The surface our nanobody covered lay on a demethylmenaquinone methyltransferase from Acidobacteriota. It consisted of helices and adjoining loops, with hydrophobic side chains flanked by histidines and charged residues. Every structure and outcome here was computed, and none was measured in an assay.

The target sequence: MTDQATAYAGPIPAQYDDKLRPMFFEPYARDIVSRMPSTATRVLEVAAGTGIVSRALLRALPPTASLMVTDLQPGMLDVAAAAIGNDPRVEIRQADALSLPFGDAQFVVVCQFGVMLFSDKIAGLREIRRVLTPGGAFLMNTWGSLEDNPVAGSAHEEMARAFPDAPPQFLSIPFGLHDAGVITGFLHHAGFSYVQSAVVECTAESRSAHAAAMGVLCGTPLFTQLQQRGVDDPRRLVDVVAARLAREGGFAPMRLPMKALVFTAQ

The starting nanobody, numbered sequentially rather than by an antibody scheme: EVQLQASGGGLVQAGGSLRLSCAASRSIESFILSGWYRQAPGKQRELVASISSRDDKYYPDSVKGRFAISRDNAENTVYLQMNSLKPEDTAVYYCNTINGNYREFWGQGTQVTVSS

Predicted complex (target, then binder):
Amino acid sequence: MTDQATAYAGPIPAQYDDKLRPMFFEPYARDIVSRMPSTATRVLEVAAGTGIVSRALLRALPPTASLMVTDLQPGMLDVAAAAIGNDPRVEIRQADALSLPFGDAQFVVVCQFGVMLFSDKIAGLREIRRVLTPGGAFLMNTWGSLEDNPVAGSAHEEMARAFPDAPPQFLSIPFGLHDAGVITGFLHHAGFSYVQSAVVECTAESRSAHAAAMGVLCGTPLFTQLQQRGVDDPRRLVDVVAARLAREGGFAPMRLPMKALVFTAQ
Amino acid sequence: EVQLQASGGGLVQAGGSLRLSCAASRSIESFILSGWYRQAPGKQRELVASISSRDDKYYPDSVKGRFAISRDNAENTVYLQMNSLKPEDTAVYYCNTINGNYREFWGQGTQVTVSS
Repeated sequence: MTDQATAYAGPIPAQYDDKLRPMFFEPYARDIVSRMPSTATRVLEVAAGTGIVSRALLRALPPTASLMVTDLQPGMLDVAAAAIGNDPRVEIRQADALSLPFGDAQFVVVCQFGVMLFSDKIAGLREIRRVLTPGGAFLMNTWGSLEDNPVAGSAHEEMARAFPDAPPQFLSIPFGLHDAGVITGFLHHAGFSYVQSAVVECTAESRSAHAAAMGVLCGTPLFTQLQQRGVDDPRRLVDVVAARLAREGGFAPMRLPMKALVFTAQ
Repeated sequence: EVQLQASGGGLVQAGGSLRLSCAASRSIESFILSGWYRQAPGKQRELVASISSRDDKYYPDSVKGRFAISRDNAENTVYLQMNSLKPEDTAVYYCNTINGNYREFWGQGTQVTVSS
């Protein structure tokens, strides 16, 4: 497993939160939070990123609930902490999903767009199952394919065109786990006895095609992969991707379809 | 890197049995999970059986007790024994294998048709 391929470090979290949060993550944060049981009192968020779902949860959870916000990447949690601010219900902690630092049977668990990035997906899901309260819910979502998600798909194709001998592969990871049957199999082999899934289609909307391109190229580990290929200043590649996104979905705003799968598991 | 060949489909009467085979081009001892899926016209592909590298098996309620998944590491093959077949089992059946890096490899489909 390539830790480098999934690391959200350095300047990446700021671009992620500024550019990708409104386009990709806020519509799905609203969806996944709407599925939370109204009786949930102790919530763990795994792979919380910059706290997009965390903030949506805090608006929906009662004053007596608690929220444990976790991510592997300290830089993501720095942004999350700043965005959440002071809320007495919240604790923020660095944690590896493959070895959660919590006891058994503690939480209702939410993981937005995180499982695709686990280096060992079944081991991570087993840890989530272990910390899940009896009768509690685990809510997760995953992206559809690159074909289903043309903002990412167009960026991926343009990177392959720019680097034909060594195409950057990061985008294949978050968009590489998209078969509901395969994911259901993982959940069952991790010990979940009940699994429901749904397809959720949304519009990826960015203030501009350029902001969308900047978010994908500089707000993800693709940025690190570009640096490794000698690209210190990605502006030319951002412009190439932006021009394509503008043709496909408009210049300002840019609008293109997106698709994800959401799972409720017990 | 792994090529899968599914076979054993055909026409069978209700109540009958079929055995599907999924032969892998490489050893299956290093896989995380192997499975059988089916897709009827106009429906989404659904999981019907899976087996882990530790021989843990899963079946949905629709086939539990009627279908059995197994593997033969010496022959690099995963099998699906289908008993007590019903017309609603009619579908194209696909096998897959998922390696240690969580890459998915899919076989070509094999048609199963159950007549009443």

In the starting model, the binder's L33 and I98 lay against target F186, while its S50 and Y58 hydrogen-bonded to target H189 and H188, respectively. The framework joined in: Y37, L47 and W106 covered target G181 and V182, and R45 formed a salt bridge with target D179. Each round mutated the best design so far, the current lead.

## Round 1: S52L, N96M, Y102K

Against the target, S52L, N96M and Y102K made for a far worse predicted binder. S52 and N96 had only grazed the surface, but Y102 in CDR3 had rested on target D120, K121, I122 and F186. The mutant could not be placed reliably. A lysine near target K121 may have been repelled, though the mutations cannot be separated.

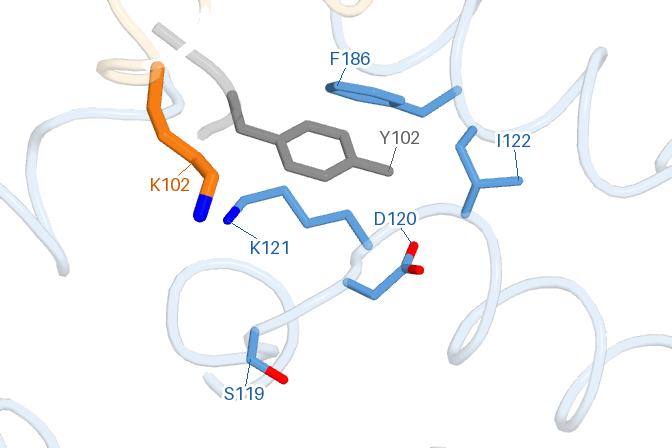
Y102K near target D120, K121, I122 and F186, with the old side chain gray, the new one orange and the target's residues blue. Throughout, dashed lines are the polar contacts of just the one model drawn; the text goes by what most predictions agree on, which may be fewer bonds.

## Round 2: L33V

The prediction was that L33V weakened binding. This CDR1 leucine had touched target F186 and H189, and with valine no dependable pose emerged. Valine is also hydrophobic, but it is shorter and probably could not span the same patch.

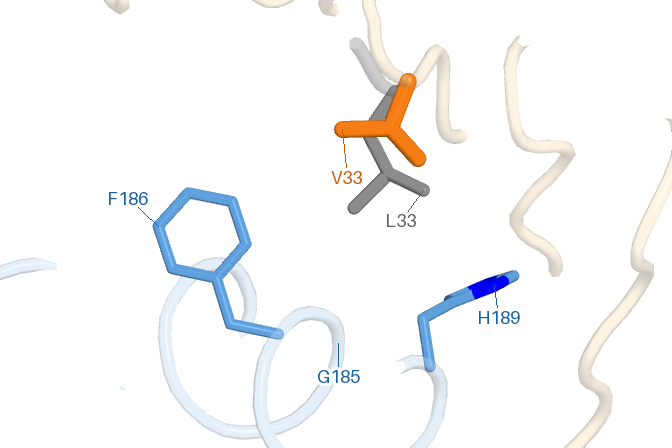
L33V, laid onto the earlier pose, beside target G185, F186 and H189.

## Round 3: R54Y, D56S, Y58T

Next came R54Y, D56S and Y58T in CDR2, and predicted binding worsened sharply. R54 had sat near the like charge of target R126, D56 had brushed target H189, and Y58 had lain across both target histidines. The complex became uncertain, so I can only suggest that losing the ring and an acidic group outweighed any relief from repulsion.

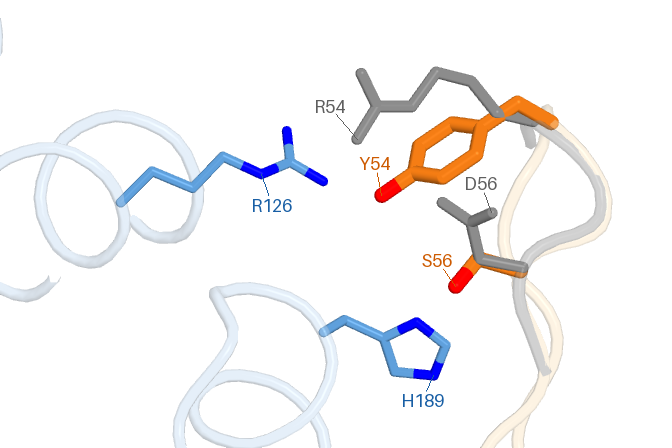
R54Y and D56S, laid onto the earlier pose, with target R126 and H189.

## Round 4: E29S, R54G, Y102G

Together, E29S, R54G and Y102G gave a much poorer binder in the model. E29 had made no lasting contact, whereas the glycines removed the charge near target R126 and the side chain that hydrogen-bonded to target D120. No clear binding mode remained. Glycine also loosens loops, which may have contributed.

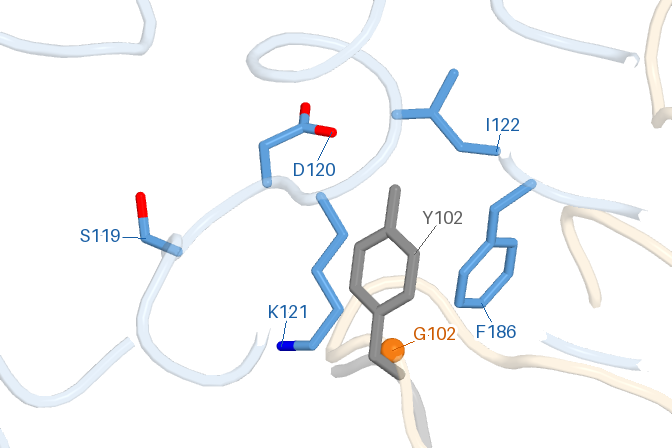
Y102G, laid onto the earlier pose, near target D120, K121, I122 and F186.

## Round 5: Y102N

Y102N was predicted to strengthen binding greatly, and this mutant replaced the starting design as the current lead. The asparagine left the tyrosine's site, hydrogen-bonding to target K121 and the backbone of M116 and I173 while nestling against I173 and G176. Its small amide can both donate and accept hydrogen bonds, which probably suited this exposed backbone.

The wider interface shifted too. Binder I32 reached target F186, L33 reached target G185, and Y37 bonded to the backbone of target V182, while L47 left target G181.

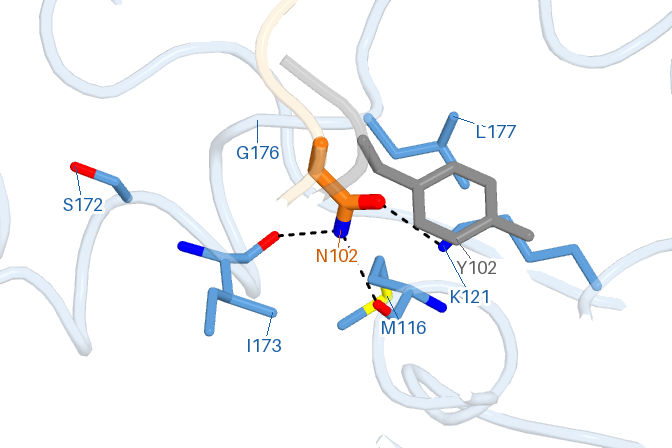
Y102N, with the old binder laid onto the new pose, among target M116, K121, I173 and G176.

## Round 6: I98L

With I98L, computed binding fell steeply. In the current lead, this CDR3 isoleucine touched target V182 and F186, but leucine kept only F186. The two are the same size and differ in where they branch, so shape seems to have mattered here.

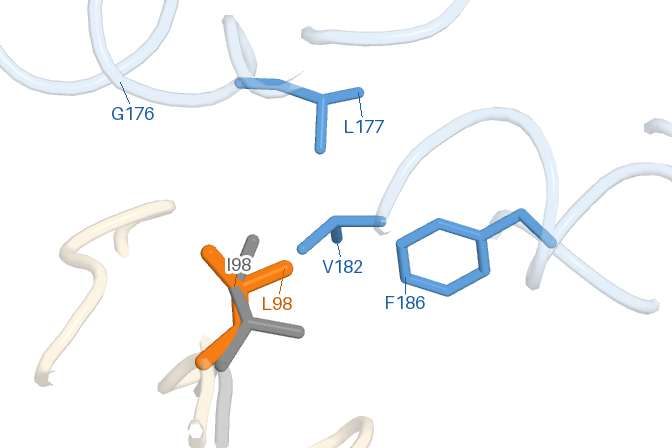
I98L beside target V182 and F186.

## Round 7: S50A, Y58A, I98L

Combining S50A, Y58A and I98L made for a far weaker predicted binder. The alanines removed the hydroxyl that bonded to target H189 and the ring that covered H188 and H189, and the model found no settled pose. Since I98L had been costly alone, the alanines' share was unclear.

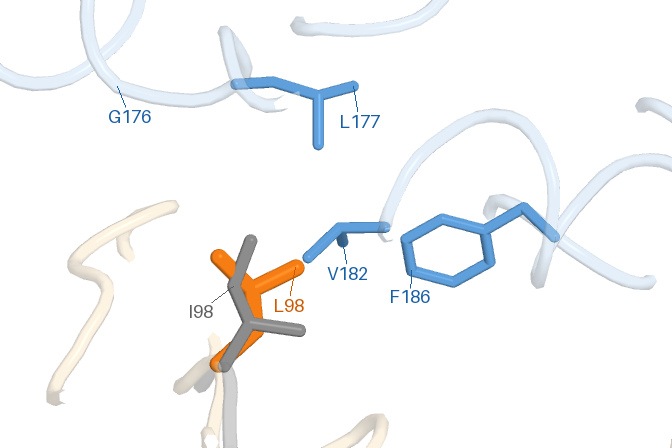
I98L with target G176, L177, V182 and F186.

## Round 8: D56N

The calculation suggested that D56N weakened binding severely. In the current lead, binder D56 formed a salt bridge with target R126. Asparagine kept nearly the same shape without the charge, and the binder's placement became unreliable. I infer that the charge was what counted.

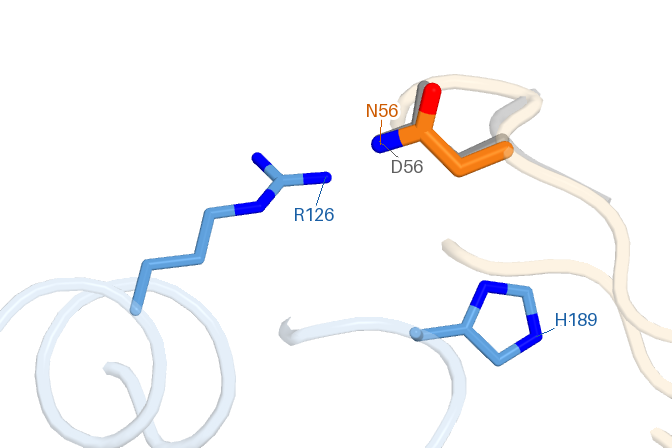
D56N near target R126 and H189.

## Round 9: L33M, Y58L, I98A

For L33M, Y58L and I98A, modelled binding was far worse. The original side chains had together covered target V182, G185, F186, H188 and H189. The mutant had no trustworthy pose, but the loss suggested that hydrophobic character alone was not enough along this helix.

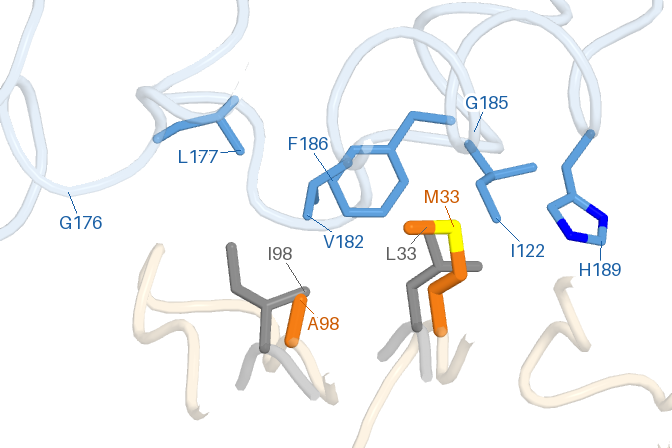
L33M and I98A facing target V182, G185, F186 and H189.

## Round 10: I32Q

Against the target, I32Q made for a better predicted binder, and it joined Y102N in the current lead. Glutamine preserved this CDR1 position's contact with target F186 and added a hydrogen bond to the backbone of target S119. The position apparently suited a side chain with a nonpolar stem and a polar tip.

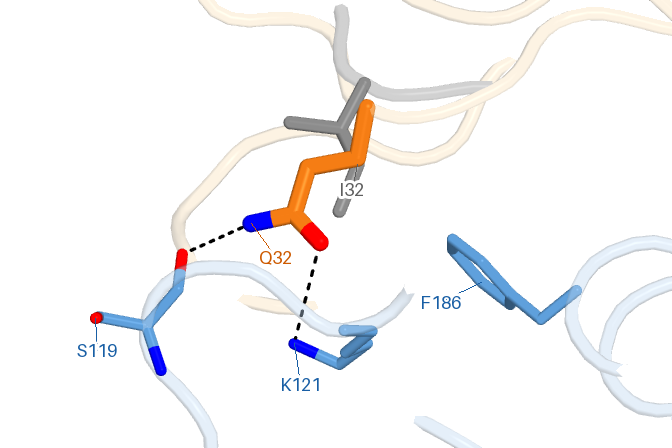
I32Q beside target S119, K121 and F186.

## Round 11: Q32E, S52D, N101M

The prediction was that Q32E, S52D and N101M strengthened binding, and all three were carried forward. E32 stayed on target F186 and traded the S119 bond for a salt bridge with target K121 and a hydrogen bond to its backbone, despite the nearby negative charge of target D120.

In CDR2, S52 had only skimmed target I122 and H189. D52 pressed against both, hydrogen-bonded to H189 and formed a salt bridge with target R126. In CDR3, M101 settled onto target I173, which the asparagine had scarcely reached. Both charge pairing and added packing were plausible gains, but no mutation was tested alone.

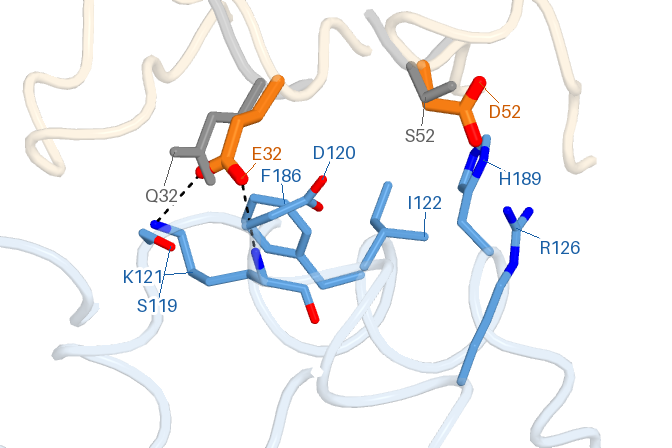
Q32E and S52D among target K121, I122, R126, F186 and H189.

## Round 12: I98A

Then came I98A, and predicted binding worsened. Alanine lost the isoleucine's hold on target V182 and F186. Binder N102 gained contact with target L177, and E104 and W106 with target V182, but these apparently did not make up for the missing bulk.

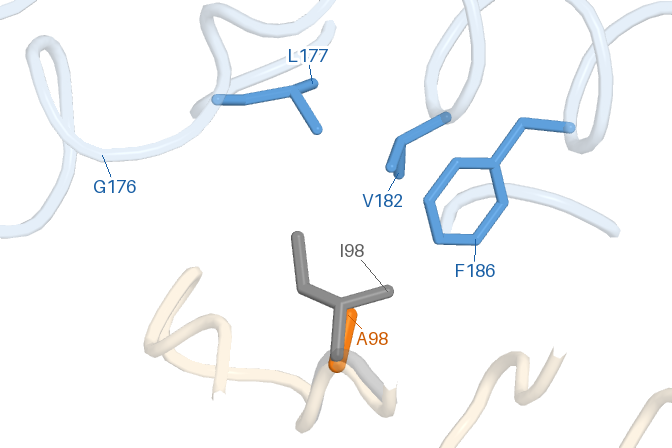
I98A near target L177, V182 and F186.

## Round 13: E32D

E32D made for an essentially unchanged binder in the model, and the current lead kept E32. The shorter aspartate retained the salt bridge with target K121 and the contact with F186. The bond to K121's backbone disappeared, as did binder D52's bridge to target R126, but so did the close approach to target D120. These changes may have balanced out.

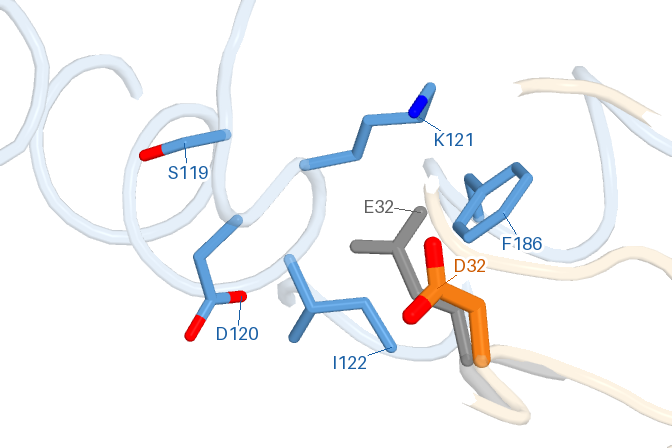
E32D beside target D120, K121 and F186.

## Round 14: N96R

N96R was predicted to weaken binding. The CDR3 asparagine had hardly met target V182, whereas arginine lay against it and formed a salt bridge with target D179. Those contacts looked favorable and did not explain the loss.

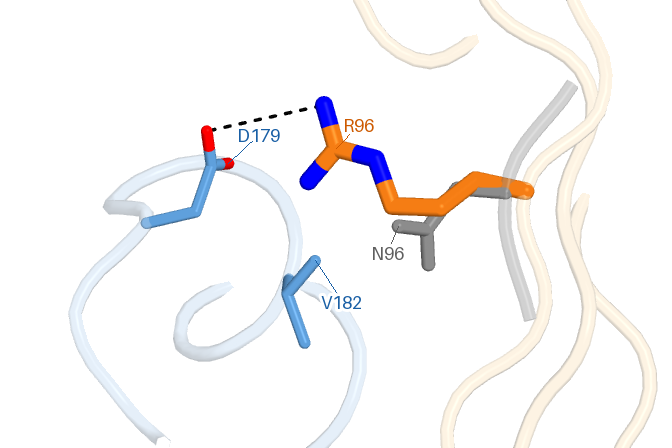
N96R with target D179 and V182.

## Round 15: R54Q, Y58L, R103H

With R54Q, Y58L and R103H, computed binding declined. Q54 escaped the repulsion from target R126 but gave up the salt bridge that R54 by then made with target D120. L58 still covered both target histidines but could not hydrogen-bond to H188, and binder S50 lost its backbone bond to H189. Position 103 made no steady contact either way, so the lost CDR2 bonds seemed the likelier cause.

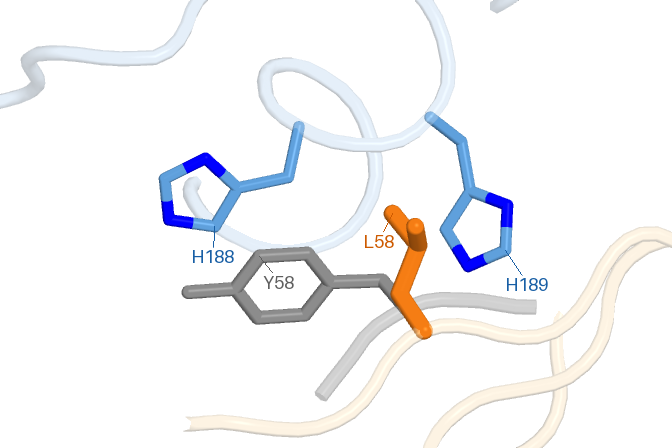
Y58L against target H188 and H189.

## The resulting design

The best design overall came from round 11 and differed from the start by I32E, S52D, N101M and Y102N. It was predicted to bind far better than the starting nanobody, with a confidently modelled interface.

Its sequence: EVQLQASGGGLVQAGGSLRLSCAASRSIESFELSGWYRQAPGKQRELVASIDSRDDKYYPDSVKGRFAISRDNAENTVYLQMNSLKPEDTAVYYCNTINGMNREFWGQGTQVTVSS

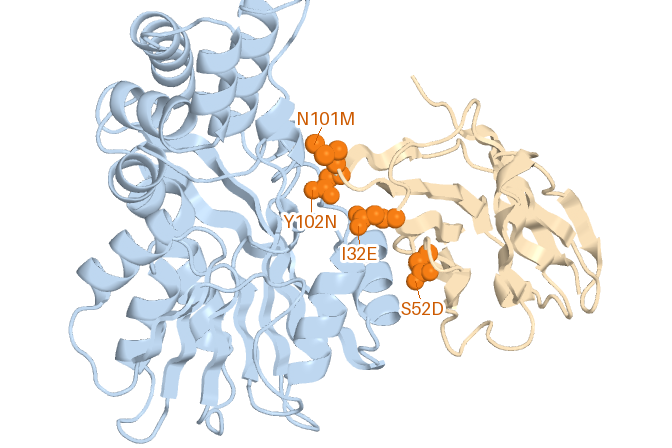
The whole final complex, with the target pale blue, the binder pale orange and the side chains that differ from the start as orange spheres.

So what did this target want? Over target V182, F186 and H189, the predictions favored closely fitted hydrophobic side chains, leucine at binder position 33 and isoleucine at 98, with S50 and Y58 hydrogen-bonding to the target's histidines. The largest gain came from a small amide at binder position 102, which reached the target's backbone. Methionine at 101 fitted beside it, though its own contribution was never isolated.

Around that core, the predictions favored complementary charges: either acid at binder position 32 for target K121, and aspartates at 52 and 56 for target R126, while binder R45 and R54 paired with target D179 and D120. They argued against shortening L33, reshaping or shrinking I98, neutralizing D56 and placing arginine at 96. Replacing Y58, or putting lysine or glycine at 102, also fared poorly, though only ever in combination with other mutations.